Mutating a minibinder against a Streptomyces DciA family protein

Target, a DciA family protein from Streptomyces (possibly one domain of it): MTMALSRPDWFDDLDAWWRTALGVEASSHLEPLGVDTEGRLHLRGITVAWAAQATVLSAALTARLNAALPPPAQITGIVVRPAPE

Starting binder: MSLAERVARLARRANRELGLSEEEQEALLEYFLRYSDKYLKKFQKRLRKLLESGASDEEIQRRIIKYFRRLRRRARREARKGKKGKKKKKKKKR

Predicted structure:
């Protein structure tokens, strides 16, 4: 539990909105960790390639996730965290 | 700094150089989500090799840019194929 990550109520339905937004393949390789105090969704990429992919496409990912979230739930962006060493 | 943190930082730099529009990012995301596993596995292997061999930040950044440029070319090719597929379907009679 790194500092300042929280799990909003909509986080409890993670498989529904996460899988709906990203599909089966991507949702299984990106792990949502929580939301920080600035509203950013923190993700863990399972591999360095997935981390790079999520980073470069973070704006599109943010828009896609927000489209899948019930209003007024929104994230302000994405932060890609390292995989455990 | 972990390898993933280094790669994420270099991916942000690569993104700035790529200059993808919002439309292009969405198109690449959609293409990626549809066809991801094959191309990403090769990309992972290449990135791991560079990281383990002590490659410079510039080399890793260039590799990330190359990957996304190739992905963009493939996404554009598929968009044209879909358009041609529509024409072929219209002309095809059975």
């Amino acid at each position: 539990m790194t500092m300042a990550l929280s799990r909003p109520d909509w986080f409890d339905d993670l498989d529904a909105w996460w899988r709906t937004a990203l599909g089966v393949e991507a949702s299984s390789h990106l792990e949502p960790l929580g939301v920080d105090t600035e509203g950013r969704l923190h993700l863990r990429g399972i591999t360095v390639a997935w981390a790079a992919q999520a980073t470069v496409l973070s704006a599109a990912l943010t828009a896609r996730l927000n489209a899948a979230l019930p209003p007024p739930a929104q994230i302000t962006g994405i932060v890609v965290r390292p995989a455990p060493e | 700094m972990s390898l993933a943190e280094r790669v994420a930082r270099l991916a942000r730099r690569a993104n700035r150089e790529l200059g993808l529009s919002e439309e292009e990012q969405e198109a690449l995301l959609e293409y990626f989500l549809r066809y991801s596993d094959k191309y990403l596995k090769k990309f992972q292997k290449r990135l791991r090799k560079l990281l383990e061999s002590g490659a410079s930040d510039e080399e890793i950044q260039r590799r990330i840019i190359k990957y996304f440029r190739r992905l963009r070319r493939r996404a554009r090719r598929e968009a044209r194929k879909g358009k041609k597929g529509k024409k072929k379907k219209k002309k095809k009679k059975r």

All structures and changes in binding described here are computed predictions, and none has been checked by experiment.

What does N15E do in the binder's first helix, where Asn15 rests against the target's Val56?

Result: This candidate is predicted to bind more tightly and becomes the incumbent, the design that further mutations build on. Glu15 keeps the Val56 contact and finds no new partner, so the contacts do not explain the gain.

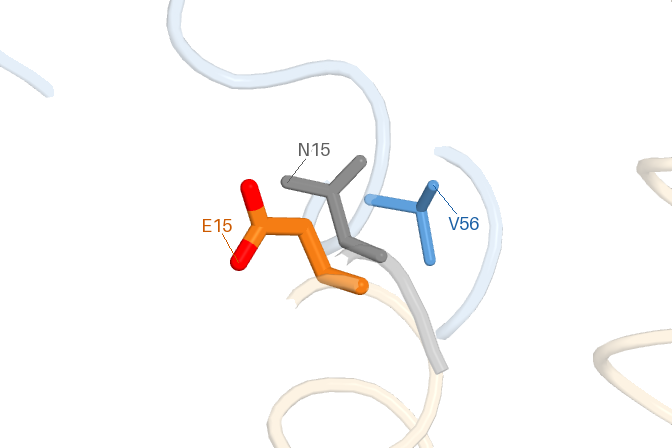
N15E beside target Val56, with the old side chain gray, the new one orange and target residues blue. In every panel, a dashed line is a polar contact in that particular model; the text counts only contacts that most of the models share.

What about F68L with L71Y in the third helix? Phe68 covers the target's Gln53, Val56 and Leu57, while Leu71 grazes Gln53.

Result: The predicted effect is negative, and the incumbent stays. Leu68 reaches only Val56, Tyr71 makes no lasting contact, and the binder's Tyr67 loses its hydrogen bond to target Gln53. Thinner coverage of this patch may be responsible, though neither mutation is isolated.

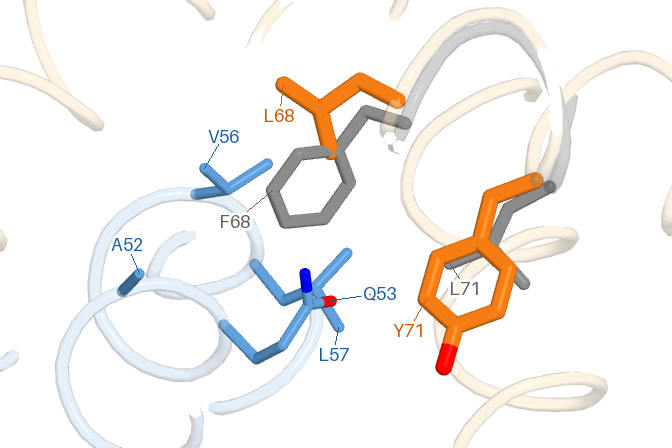
F68L and L71Y near target Ala52, Gln53, Val56 and Leu57.

How does K92A fare in the binder's tail, where Lys92 has no regular target partner?

Result: Predicted binding is about the same, so the mutation is left behind. Ala92 also stays clear of the target. A salt bridge from binder Glu30 to target Arg64 disappears at no evident cost.

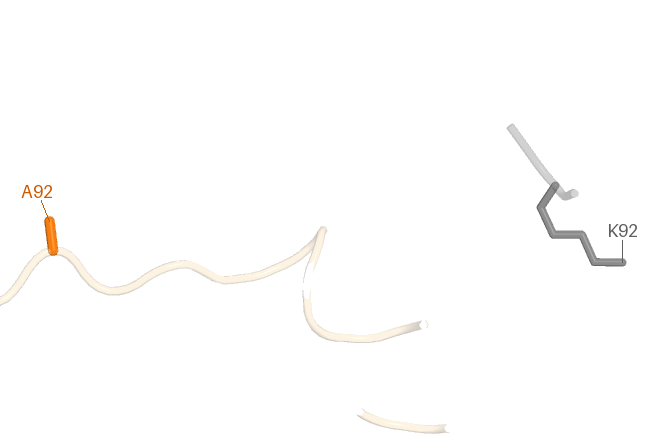
K92A, with the old binder laid onto the new pose and no target residue close enough to draw.

What happens with A8S and L40I together? Ala8 brushes the target's Thr55, and Leu40, in the second helix, lies against its Ala49 and Trp50.

Result: The candidate is far superior by the score, and both mutations join N15E in the incumbent. Ser8 lightly touches target Thr55 and Pro82, Ile40 keeps both partners, and binder Glu26 now meets target Ala60. Branched isoleucine may fit this nonpolar patch better, but the credit cannot be divided.

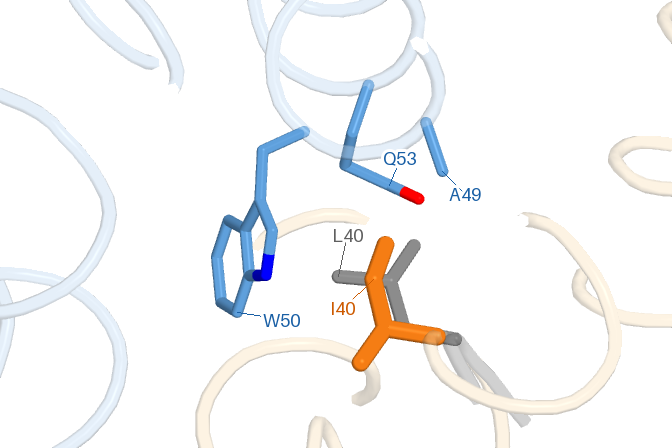
L40I beside target Ala49, Trp50 and Gln53.

What comes of L20P with Q44E? Leu20, in a loop, skims the target's Val56 and Leu57. Gln44, in the second helix, touches target Thr47 and Ala49, hydrogen-bonding to the former and to the backbone of the latter.

Result: The pair is expected to hurt and is dropped. Glu44 preserves those interactions, but Pro20 leaves the target, and binder Gln25 loses its contact with target Leu57 and its hydrogen bonds to the Ala59 and Ala60 backbone. Proline may reshape the loop, although the new charge could also contribute.

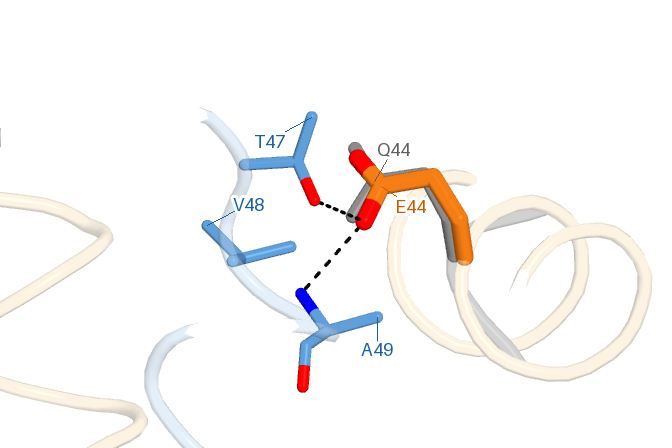
Q44E beside target Thr47, Val48 and Ala49.

And R34Y, at a second-helix position with no persistent target contact?

Result: Binding is predicted to be weaker, so Arg34 stays. Tyr34 does not engage the target either, and binder Leu33 and Ile40 actually gain contacts. The interface offers no clear explanation.

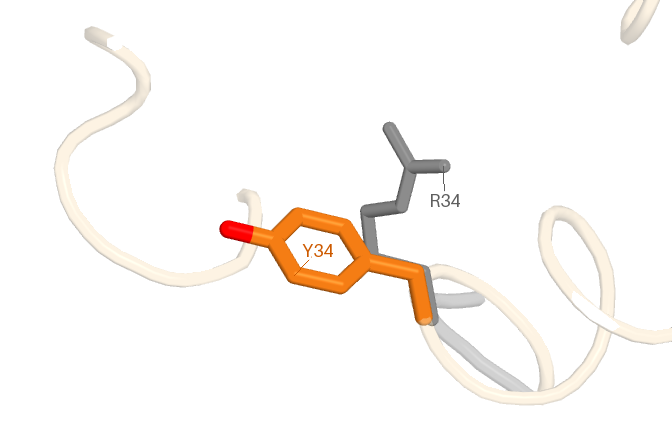
R34Y, with no target residue close enough to draw.

What do A4P and R94Q do? Ala4, early in the first helix, touches the target's Pro82 and Ala83, while Arg94 ends the chain without a partner.

Result: The score hardly moves, and neither is kept. Pro4 adds contacts with target Val48 and Glu85, and Gln94 remains free. Touching more residues does not by itself improve a prediction.

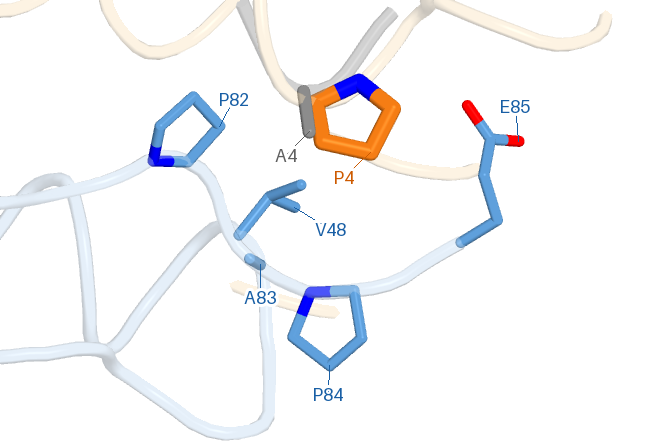
A4P among target Val48, Pro82, Ala83 and Glu85.

How about A11T, where Ala11 in the first helix faces the target's Ala52 and Thr55?

Result: No real change in binding is predicted, and Ala11 remains. Threonine meets the same two residues, suggesting room for a slightly larger side chain but no reward for it.

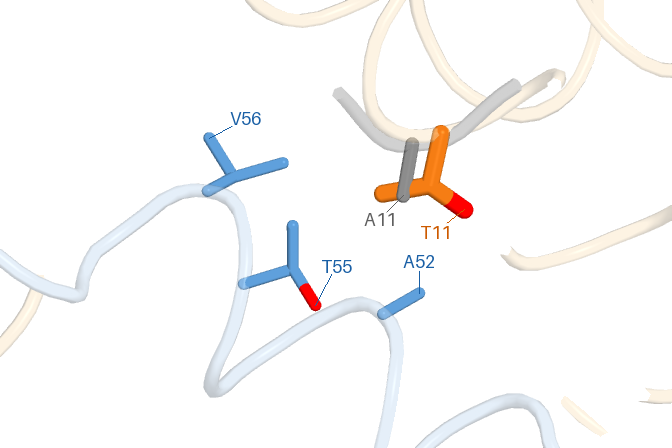
A11T beside target Ala52, Thr55 and Val56.

What does S8V do, given Ser8's light contact with the target's Thr55 and Pro82?

Result: The candidate is level with the incumbent by the score and is set aside. Val8 leans on target Val80 instead. The serine hydroxyl therefore seems dispensable.

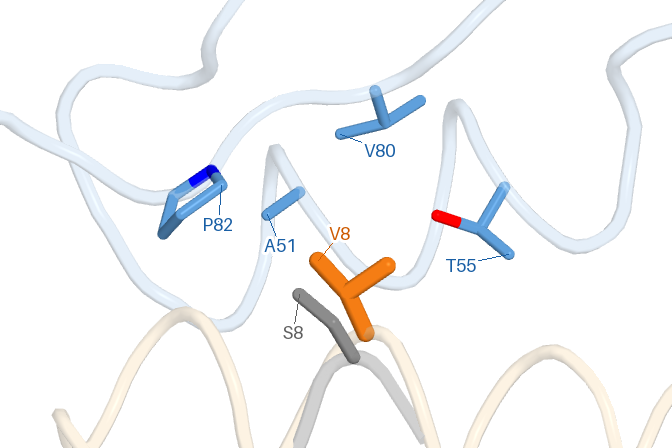
S8V near target Thr55, Val80 and Pro82.

What follows from F43Y, where Phe43 in the second helix lies over the target's Ala49 and Ala52?

Result: Much weaker binding is predicted, so Phe43 stays. Tyr43 loses the Ala52 contact, and binder Glu26 parts from target Ala60. A surface of alanine methyl groups probably has little room and no good partner for the added hydroxyl.

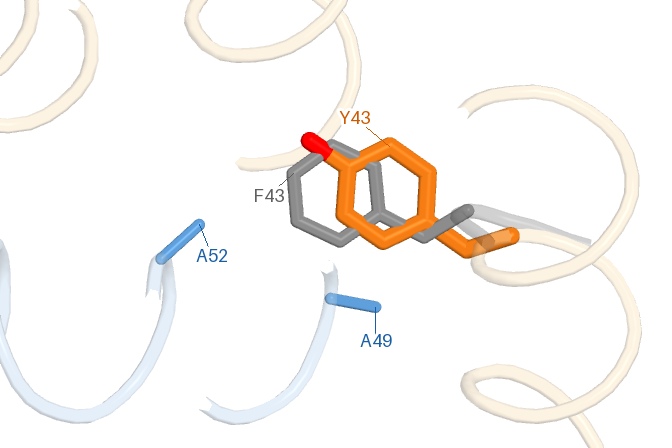
F43Y beside target Ala49 and Ala52.

What about Y67H in the third helix, where Tyr67 both leans on and hydrogen-bonds to the target's Gln53?

Result: The predicted effect is neutral, and the incumbent is unchanged. His67 gives up the packing but retains the hydrogen bond, which may be the more useful part of this contact.

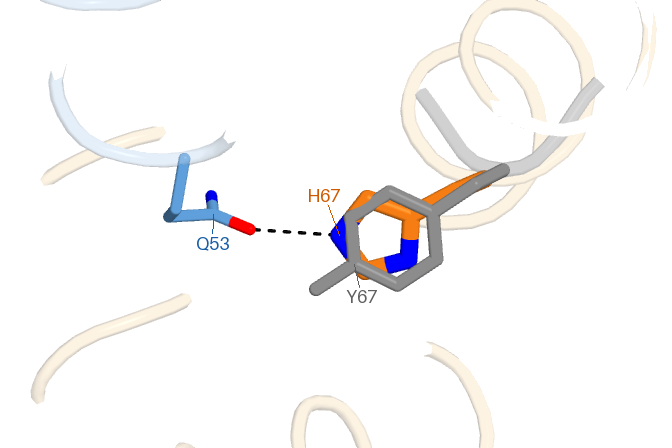
Y67H beside target Gln53.

How do F32V and Q44D fare together? Phe32, in the second helix, contacts the target's Trp50 and Gln53, and Gln44 holds its Thr47 and Ala49.

Result: This candidate is inferior by the score and is discarded. Asp44 maintains the hydrogen bonds, while Val32 no longer reaches Trp50. Losing that aromatic contact is a plausible cause, but both candidates with an acid at position 44 have scored lower, so the charge may matter too.

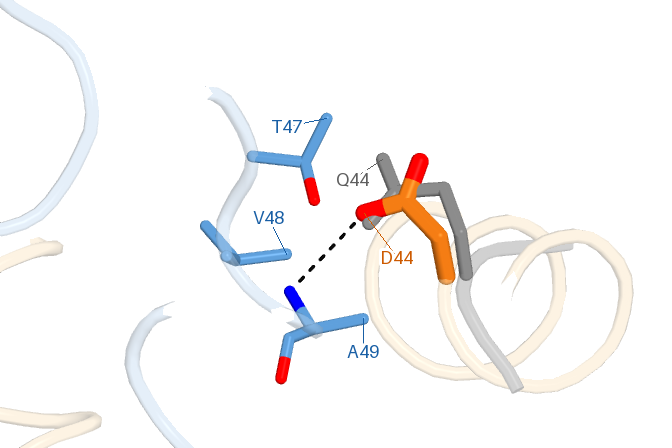
Q44D beside target Thr47, Val48 and Ala49.

What does Q44H do alone, replacing the glutamine that hydrogen-bonds to the target's Thr47 and Ala49 backbone?

Result: Predicted binding holds about steady, and Gln44 is retained. His44 touches both residues but forms neither hydrogen bond, so those bonds appear not to be essential.

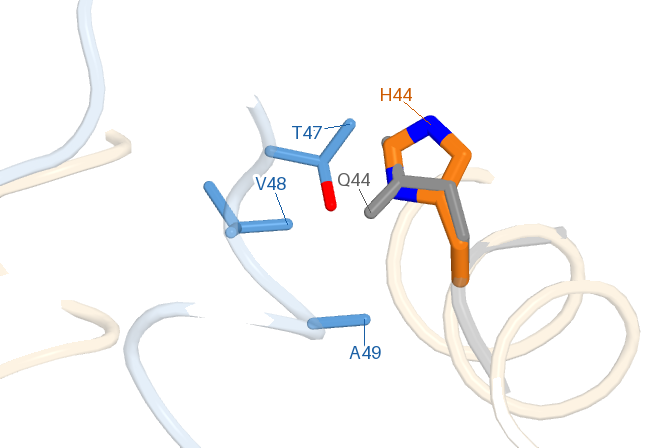
Q44H beside target Thr47, Val48 and Ala49.

And L28I, where Leu28 in the second helix sits against the target's Leu57?

Result: It is expected neither to help nor to hurt, and is not adopted. Ile28 keeps the contact, so either hydrophobic shape seems to serve.

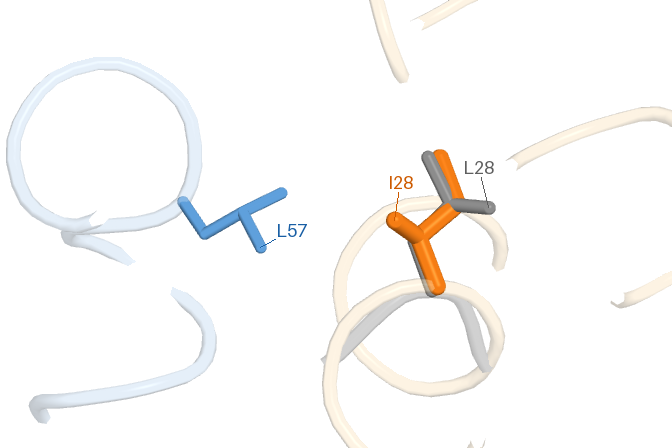
L28I beside target Leu57.

What happens when L28E accompanies Y67F, changing Leu28 at the target's Leu57 and Tyr67 at its Gln53?

Result: The predicted effect is strongly negative, and both are rejected. Glu28 scarcely reaches Leu57, and Phe67 touches Gln53 without a hydrogen bond. Each removes a feature that the tolerated Ile28 and His67 preserved, so either or both could be responsible.

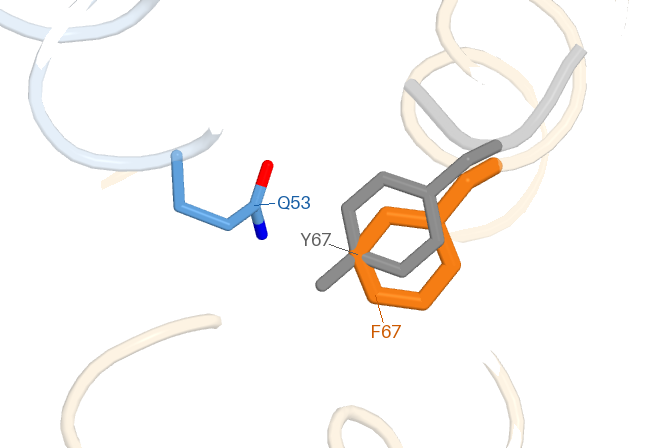
Y67F beside target Gln53.

How does L33I fare, where Leu33 in the second helix lies along the target's Arg64?

Result: The candidate is predicted to bind much more weakly, so Leu33 stays. Ile33 keeps Arg64 and adds target Leu22, while binder Glu26 loses target Ala60. Branching next to the backbone may shift how the helix sits, though the contacts hardly account for so large a drop.

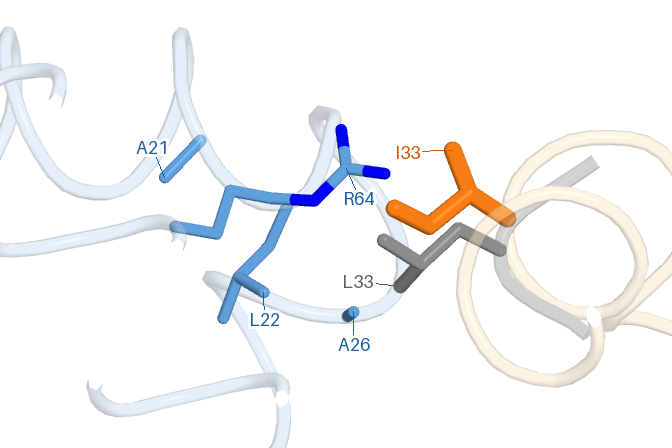
L33I among target Ala21, Leu22, Ala26 and Arg64.

What about L47W, where Leu47 in the second helix nestles against the target's Val48 and Ala49?

Result: It is expected to hurt considerably and is not kept. Trp47 touches only Val48, and contacts with target Leu57 and Ala60 are lost farther away. The bulky ring probably pushes the binder out of its close fit.

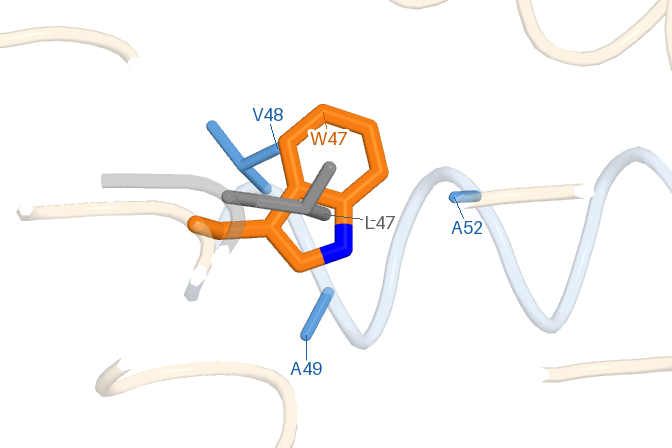
L47W beside target Val48, Ala49 and Ala52.

What comes of S8Y with F68L? Ser8 grazes the target's Thr55 and Pro82, and Phe68 spans its Gln53, Val56 and Leu57.

Result: The pair is far inferior by the score, and the incumbent stands. Tyr8 settles against target Thr55 and Val80, while Leu68 again reaches only Val56. Both candidates containing F68L fare worse, which points to the lost ring, but crowding by Tyr8 cannot be excluded.

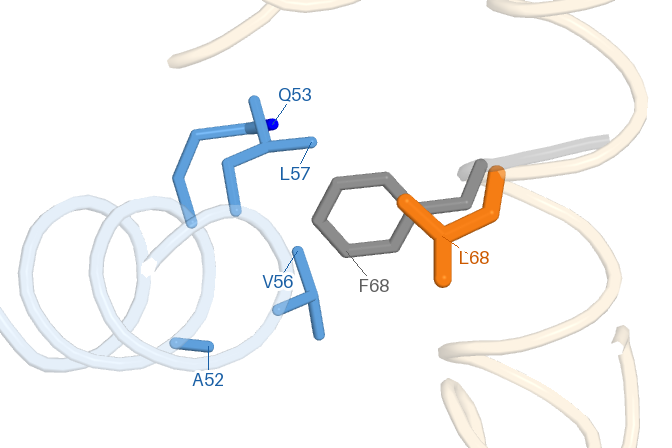
F68L near target Ala52, Gln53, Val56 and Leu57.

The best design overall carries A8S, N15E and L40I. It is far superior to the start by the score, and its interface is predicted with confidence.

Final binder: MSLAERVSRLARRAERELGLSEEEQEALLEYFLRYSDKYIKKFQKRLRKLLESGASDEEIQRRIIKYFRRLRRRARREARKGKKGKKKKKKKKR

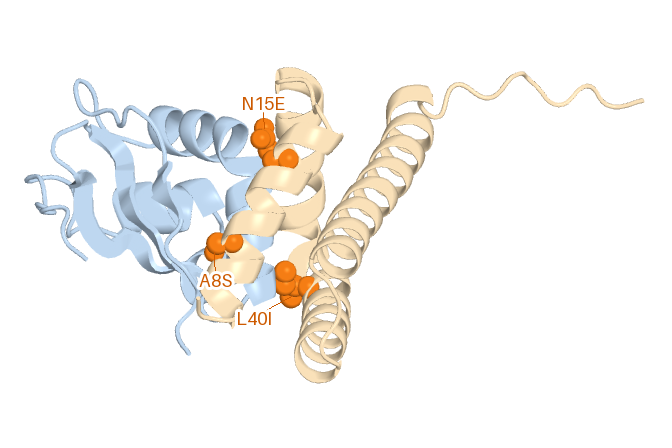
The whole final complex, with the target pale blue, the binder pale orange and the changed side chains as orange spheres.

What does this target want from a binder? The predictions favor a close, largely hydrophobic fit along its helical stretch from Val48 to Arg64. On the binder, Ile40, Phe43 and Leu47 cover target Val48, Ala49, Trp50 and Ala52, and Leu29 and Leu33 extend the contact to Arg64. Paired mutations suggest keeping aromatic rings at binder positions 32 and 68, a hydrophobic side chain at 28, and a hydrogen-bonding one at 67 facing target Gln53. Glutamate is favored over asparagine at 15, small side chains suffice at 8 and 11, and glutamine or histidine serves at 44.

The predictions argue against tyrosine at binder positions 34 and 43, isoleucine at 33 and tryptophan at 47. Proline at 20, an acid at 44 and tyrosine at 8 or 71 are also suspect, although each was tried only alongside another mutation.